# Nanobody mutations at the surface of TusB

The target was the sulfurtransferase complex subunit TusB from Acinetobacter. Its binding site combined helices, strands and loops, with charged and polar side chains surrounding a hydrophobic patch. All structures and outcomes were computed, and experiments might show different effects.

Target sequence: MSTLFLIQSDFAATPHILNKLQSLYMQDDFIILMGEAVQFITDAFLQTLNKIYLLETDCDTLMNLDIKNIEIIQYQDFAKLCIQHTRCISLK

Starting nanobody: QVQLVESGGGLVQAGDSLRLSCAASGRTISVYDMGWFRQALGKEREFVAVIKGVTLSTYYTDSVKGRFTISRDNAKNTVYLQMNSLKPEDTAVYYCARERRGTRYYYDSEEGYNYWGQGTQVTVSS

Structure prediction before any mutation:
Amino acid sequence: MSTLFLIQSDFAATPHILNKLQSLYMQDDFIILMGEAVQFITDAFLQTLNKIYLLETDCDTLMNLDIKNIEIIQYQDFAKLCIQHTRCISLK
Amino acid sequence: QVQLVESGGGLVQAGDSLRLSCAASGRTISVYDMGWFRQALGKEREFVAVIKGVTLSTYYTDSVKGRFTISRDNAKNTVYLQMNSLKPEDTAVYYCARERRGTRYYYDSEEGYNYWGQGTQVTVSS
């Protein structure tokens, strides 16, 4: 059973939250970066993973970056992910 | 754990169509990327197609673009590969696979998948 992590921290808290995520993350877990946390997509731990989801409405803050491990999703995709996971952890 | 079983292979003539099915059991395939690979005799297993689990986007190796269509039916926990305009070069064992997350490997690499079916033989005679 995989965990869905929702990273909803503000800019100041996000470095600490990503350290916490790294300690909790297990193989095959799902990650969605939301809001101001999307600005940390280049984090070293996150860049070891082959897929991180971002909401399309948050992508305007990502400028001029060639990032291979992101998948842009819409709100209906977000809902699908939430429905499919019985274990969902919001970190903020 | 998930178990994947391919079916629908067979012997056909060049120009014919086949539809492969991959039935998953044990666990849902919903929100997971699902791929098809193939292995011809004496060759390494190669990527054919992927359908994304969340966005449902599809990607294909160049040699099958326009001829093959991957699709999924999450309610039936099944993935399909519609193969049209088959050529002798398409002769291979076809494998279905479910994505492995949390690795540096992407959808076009075997290492990007951690569950595999047993394969189904497709033979295209000229």

Numbering is sequential along each chain, without an antibody scheme. Mutations were always in the nanobody, and each trial was compared with the baseline, the best design up to that point.

## Trial 1

Lysine replaced Tyr32, tryptophan Arg101 and isoleucine Thr103. Tyr32 had contacted target Ser2 and Phe30, Arg101 target Asp28, Phe30, Lys51 and Tyr53, and Thr103 target Asn50. Introduced together, the mutations produced a large predicted loss in binding. No reliable pose emerged, leaving the cause unresolved.

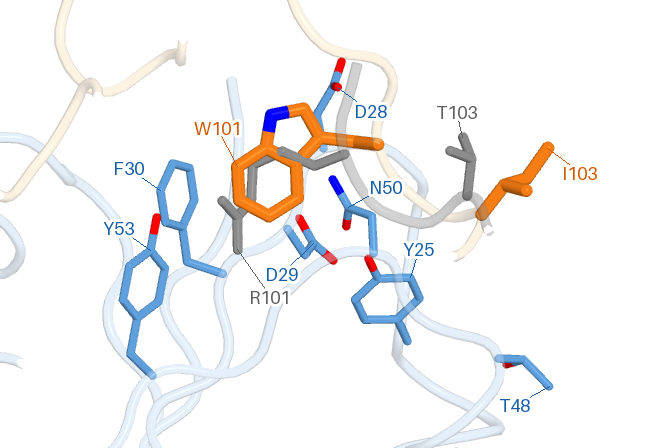
Tryptophan 101 and isoleucine 103 near target Asp28, Phe30 and Asn50, with old side chains gray, new ones orange and target residues blue. Here and below, any dashes link polar atoms that lie close in one sampled model; the text follows the consensus of the predictions, so the two can differ.

## Trial 2

Lysine was placed at Thr55 in CDR2, which had hydrogen-bonded to target Glu71. With this mutation, predicted affinity stayed about level, and the baseline stood. Lys55 bonded to Glu71 through its backbone and packed against Glu71 and Ile73, but formed no salt bridge.

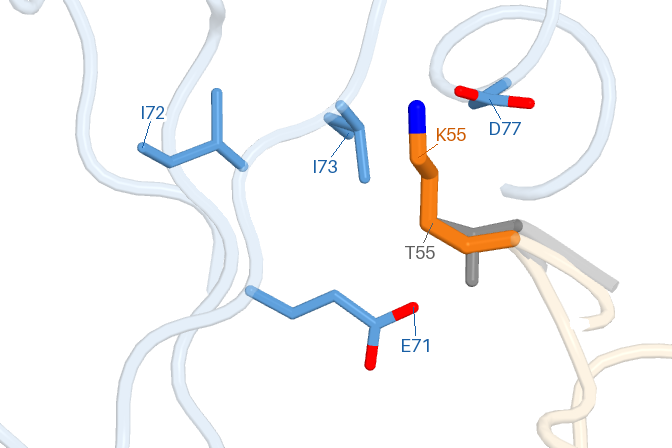
Lysine in place of Thr55, beside target Glu71 and Ile73.

## Trial 3

Histidine replaced Tyr32, valine Gly102 and glycine Tyr106. Tyr32 had touched target Ser2 and Phe30, Gly102 had bonded to Asn50, and Tyr106 had rested against Asn50, Lys68 and Asn69. Under this variant, the modelled interaction was disfavoured. His32 kept only Phe30, Val102 met Tyr25 and Gln27 instead of Asn50, and Gly106 had no lasting contact. Any of these changes could have contributed.

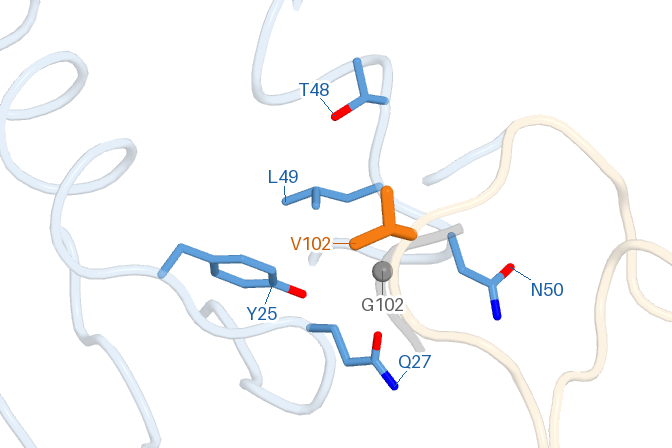
Valine in place of Gly102, near target Tyr25, Gln27 and Asn50.

## Trial 4

Lysine replaced Arg27, glycine Ser30 and proline Gly102. These had respectively grazed target Met1, packed against Gln84 and bonded to Asn50. The combination produced a large loss in computed binding, with no dependable pose. Proline lacks an amide hydrogen and restricts the backbone, which may have disturbed CDR3.

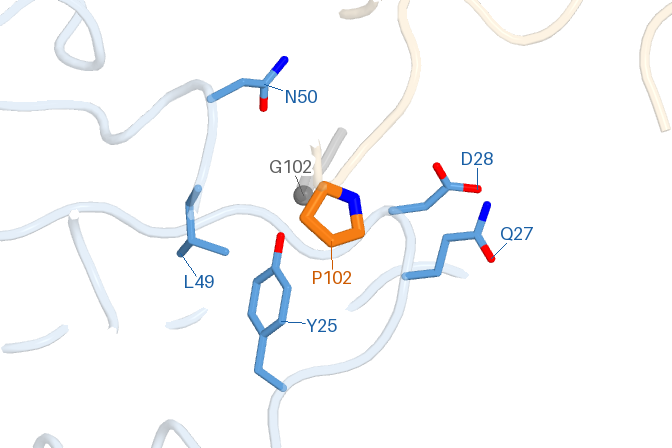
Proline in place of Gly102, near target Gln27 and Asn50.

## Trial 5

Isoleucine replaced Val54 and serine Thr55. Val54 had packed against target Tyr53, Asp77 and Leu81 and bonded to Lys80 through its backbone, while Thr55 had bonded to Glu71. Predicted affinity decreased. Ser55 still held Glu71, whereas Ile54 reached Ile73 but lost the Lys80 bond, suggesting little tolerance for extra bulk.

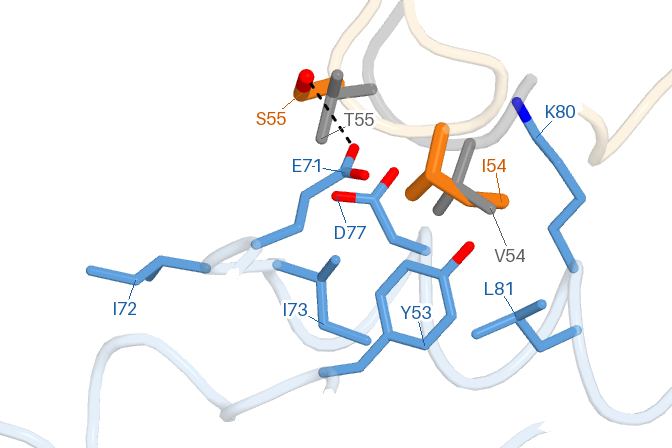
Isoleucine 54 and serine 55 beside target Tyr53, Glu71 and Lys80.

## Trial 6

Arginine was tested in place of Asn114, a CDR3 residue that only brushed target Asp28. The modelled interaction was favoured, and this variant became the baseline. Arg114 formed a salt bridge with Asp28, as did nanobody Arg98. Positive charge near this acidic loop residue probably explained the gain.

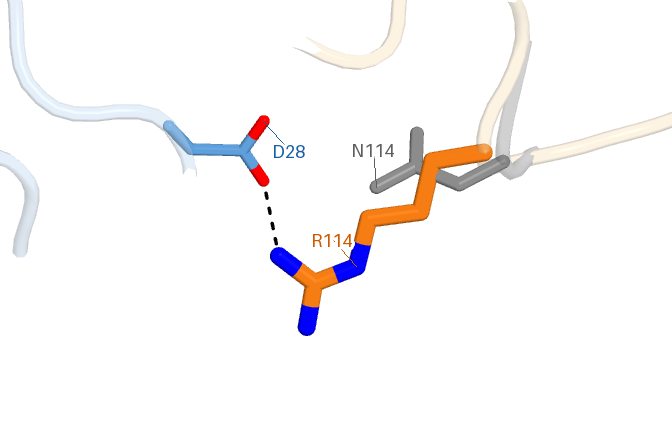
Arginine in place of Asn114, with target Asp28.

## Trial 7

In CDR1, threonine replaced Ser30, which lightly touched target Gln84, and arginine replaced Tyr32, which contacted Ser2 and Phe30. Introduced into the baseline, the pair produced a predicted gain in binding and was carried forward.

Thr30 packed against Gln84. Arg32 preserved both tyrosine contacts and added a salt bridge to Asp28, plausibly because it combines a long stem with a charged, hydrogen-bonding tip. Elsewhere, nanobody Arg98 released Asp28, and Lys52 took over Glu71 from Thr55. Neither mutation was tested alone.

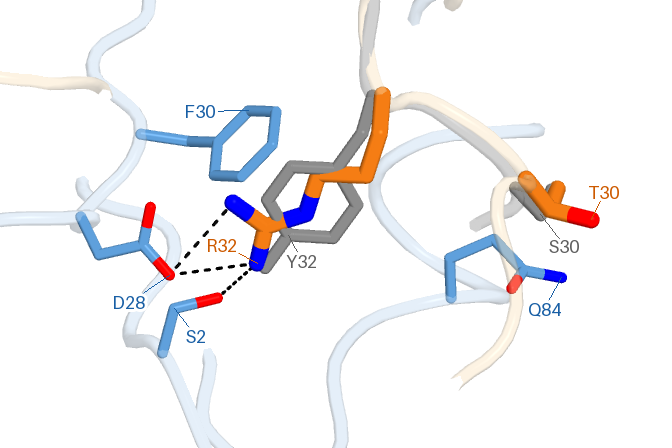
Arginine 32 and threonine 30 with target Ser2, Asp28, Phe30 and Gln84.

## Trial 8

Lysine replaced Arg32, arginine Gly102 and leucine Tyr106. Arg32 had engaged target Ser2, Asp28 and Phe30, Gly102 Asn50, and Tyr106 Asn50, Lys68 and Asn69. Computed affinity fell. Lys32 retained only Phe30, suggesting that charge alone could not reproduce arginine's bonds. Arg102 exchanged Asn50 for Tyr25 and Leu49, and Leu106 touched only Lys68.

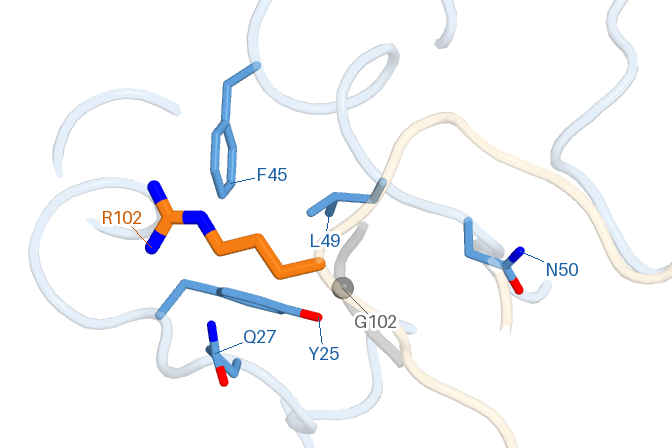
Arginine in place of Gly102, near target Tyr25, Leu49 and Asn50.

## Trial 9

Histidine replaced Lys52, threonine Val54 and glutamine Glu99. Lys52 and Glu99 had formed salt bridges with target Glu71 and Lys51, respectively, and Val54 had packed against Tyr53, Asp77 and Leu81. The modelled interaction was strongly disfavoured, and no pose was trustworthy. Removing two charge pairs while making a hydrophobic contact polar may have been too costly.

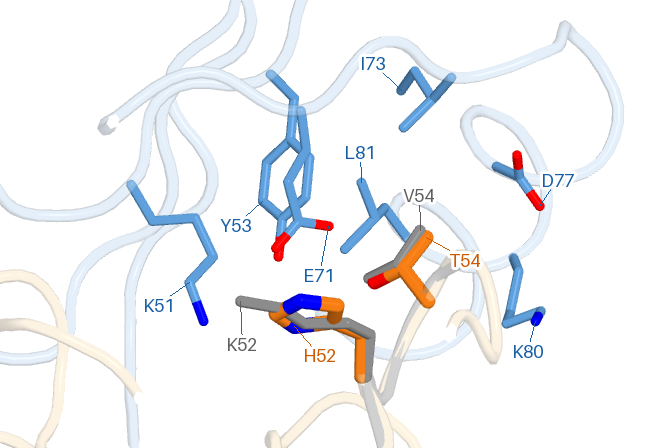
Threonine 54 and histidine 52, overlaid on the baseline pose near target Lys51, Tyr53 and Glu71.

## Trial 10

Serine replaced Arg32, the partner of target Ser2, Asp28 and Phe30, and aspartate replaced Arg100, which contacted Gln27 and Asn50. Together they produced a large predicted loss in binding. Ser32 made no persistent contact. Asp100 kept the backbone bond to Asn50 but lay near Asp28, probably adding repulsion where a salt bridge had just been lost.

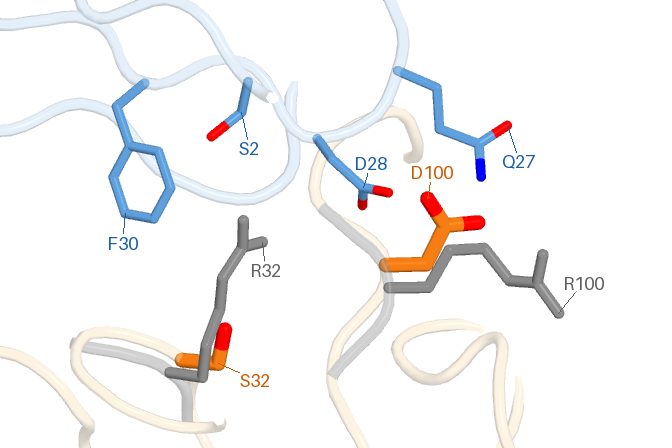
Aspartate 100 and serine 32 near target Gln27, Asp28 and Phe30.

## Trial 11

Glutamate replaced Asp33, which packed against and formed a salt bridge with target Lys51, close to Glu71. With this single mutation, predicted affinity decreased. Glu33 kept the bridge but lost the packing, and nanobody Lys52 lost its bridge to Glu71 as Thr55 regained contact there. The shorter acid apparently fitted this charge network better.

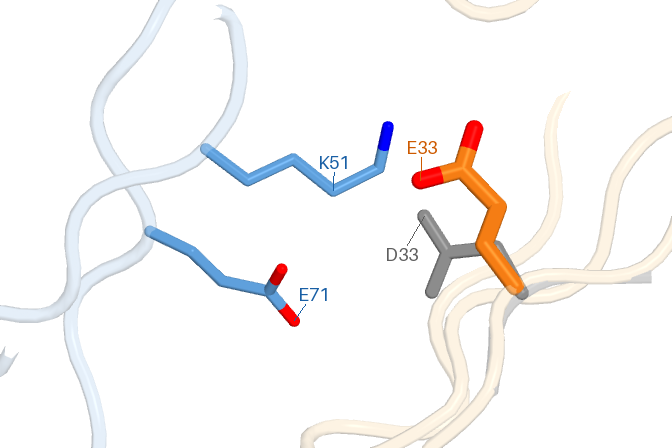
Glutamate in place of Asp33, with target Lys51 and Glu71.

## Trial 12

Serine replaced Thr55, alanine Gly102 and phenylalanine Tyr105. Thr55 had only skimmed target Glu71, Ile72 and Ile73, while the other two had backbone bonds to Asn50. Under this variant, the computed interaction was strongly disfavoured. Ser55 remained marginal, Ala102 met Gln27, and both Asn50 bonds disappeared, as did the salt bridges of nanobody Arg32 and Lys52. The modest substitutions may have shifted CDR3.

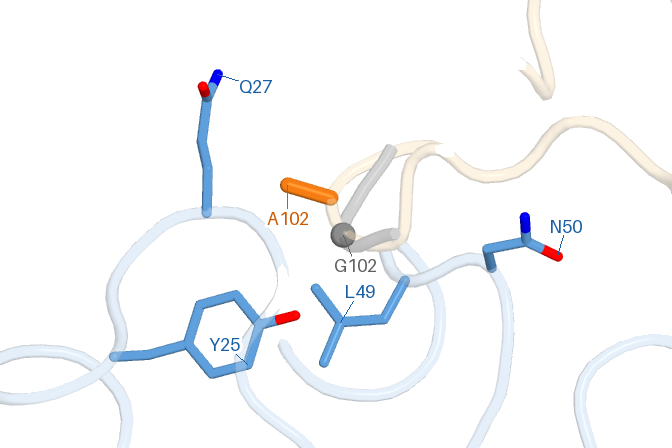
Alanine in place of Gly102, near target Gln27 and Asn50.

## Trial 13

Threonine replaced Arg101, which packed against target Asp28, Phe30, Lys51 and Tyr53 and bonded to Asp28 and Tyr53. The mutation produced essentially no net change in predicted binding and was not retained. Thr101 lost Lys51 and Tyr53 but kept Asp28 and Phe30, adding bonds to the Asp28 and Asp29 backbone that probably compensated.

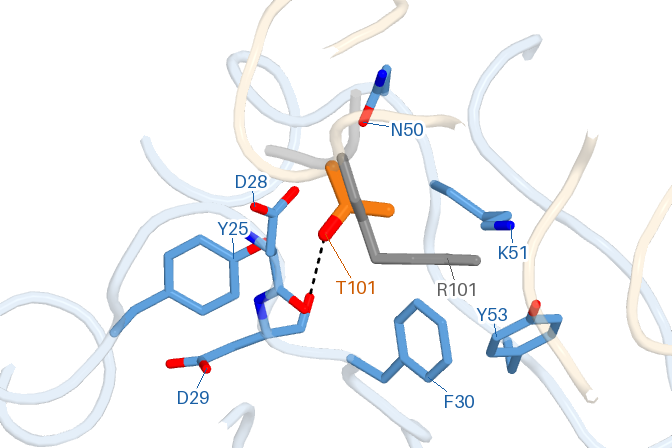
Threonine in place of Arg101, near target Asp28, Asp29 and Phe30.

## Trial 14

Phenylalanine replaced Val54, tryptophan Arg101 and leucine Arg104. Val54 and Arg101 had both packed against target Tyr53 and nearby residues, whereas Arg104 had grazed Thr48 and Asn50. Predicted affinity dropped sharply, and no credible pose remained. Two bulky rings may have crowded the interface.

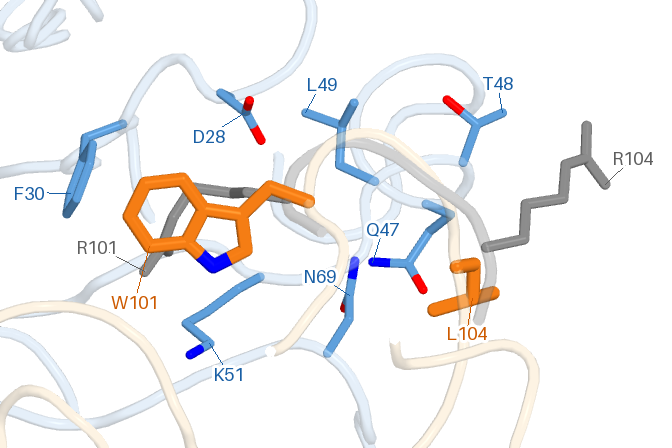
Tryptophan 101 and leucine 104 near target Asp28, Phe30 and Thr48.

## Trial 15

Threonine replaced both Gly53 and Val54, and asparagine replaced Asp108. Gly53 and Asp108 had lightly touched target Lys80 and Lys68, respectively, and Val54 had contacted Tyr53, Asp77, Lys80 and Leu81. The modelled interaction was strongly disfavoured, without a reliable pose. Threonine at 54 was shared with trial 9, which cast suspicion on its hydroxyl without isolating it.

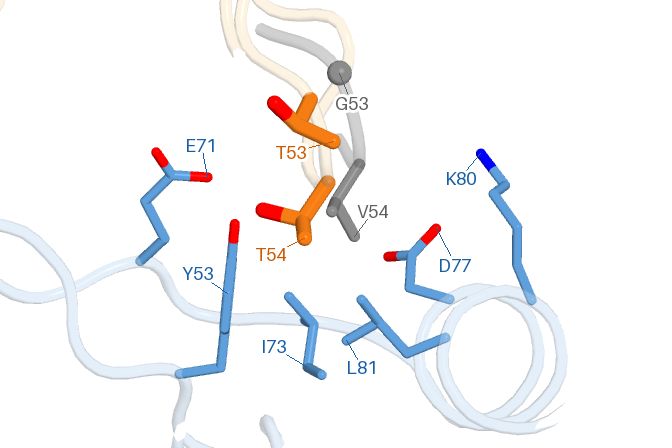
Threonines 53 and 54, overlaid on the baseline pose near target Tyr53, Lys80 and Leu81.

## Trial 16

Arginine alone replaced Val54, which sat against target Tyr53, Asp77 and Leu81 and bonded to Lys80. It produced a large loss in computed binding and left no dependable pose. Despite nearby Asp77, this spot apparently required a compact, nonpolar side chain, consistent with every other substitution tried there.

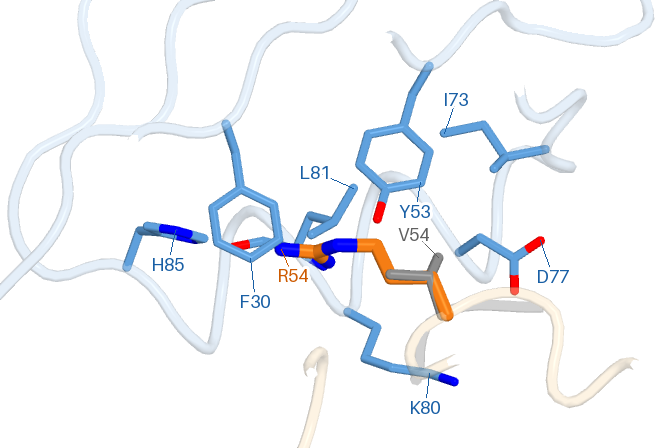
Arginine in place of Val54, overlaid on the baseline pose near target Tyr53, Asp77 and Leu81.

## Trial 17

Isoleucine replaced Thr30, which packed against target Gln84, and valine replaced Gly53, which grazed Lys80. Predicted affinity decreased steeply, and the pose could not be established. As in trial 15, a branched residue at 53 may have strained CDR2, although Ile30 could also have been responsible.

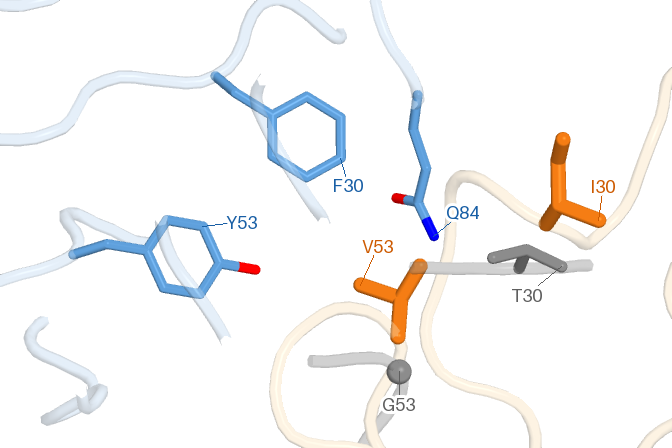
Isoleucine 30 and valine 53 near target Phe30, Tyr53 and Gln84.

## Trial 18

Glutamate replaced Lys52, phenylalanine Tyr106 and lysine Arg114. Lys52 had paired with target Glu71 while lying near Lys51, Tyr106 had packed against Asn50, Lys68 and Asn69, and Arg114 no longer had a stable contact. The modelled interaction was favoured, and all three mutations were kept.

Glu52 formed a salt bridge with Lys51 as nanobody Glu99 lost its own, and Thr55 regained hydrogen bonds to Glu71. Phe106 preserved the ring contacts, and Lys114 had no lasting partner. The charge reversal may have helped despite the proximity of Glu71, but it was not isolated.

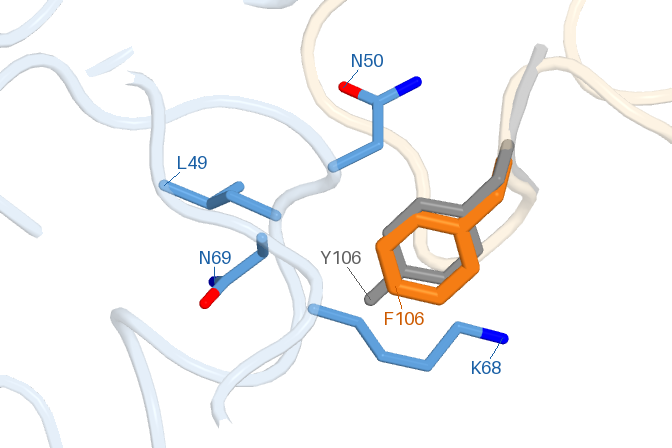
Phenylalanine in place of Tyr106, beside target Asn50, Lys68 and Asn69.

## Final design and target preferences

The best design came from trial 18 and carried Thr30, Arg32, Glu52, Phe106 and Lys114. Its predicted binding was far better than that of the starting nanobody, and its interface was modelled with confidence.

Final sequence: QVQLVESGGGLVQAGDSLRLSCAASGRTITVRDMGWFRQALGKEREFVAVIEGVTLSTYYTDSVKGRFTISRDNAKNTVYLQMNSLKPEDTAVYYCARERRGTRYFYDSEEGYKYWGQGTQVTVSS

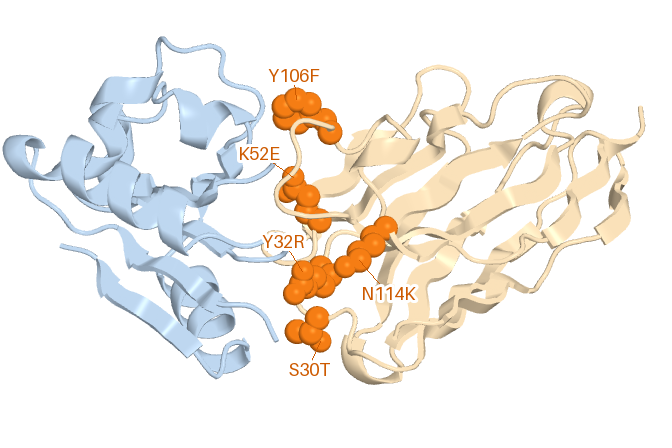
The final complex, with the target pale blue, the nanobody pale orange and side chains differing from the start as orange spheres.

The predictions favoured compact hydrophobic residues against the target patch around Phe30, Tyr53 and Leu81, supplied by nanobody Val31 and Val54. They also favoured complementary charges: Arg32 facing target Asp28, and Asp33 and Glu52 facing target Lys51. Nanobody Arg101 linked Asp28 to the patch, although threonine served about equally well. The CDR3 backbone at 100, 102, 103 and 105 held target Asn50, and an aromatic ring at 106 covered Lys68 and Asn69.

The predictions argued most directly against arginine at 54 and a longer acid at 33. Evidence from combined mutations also discouraged other replacements of Val54, Gly53 or Gly102, tryptophan at 101, shorter side chains at 32, and added negative charge near target Asp28.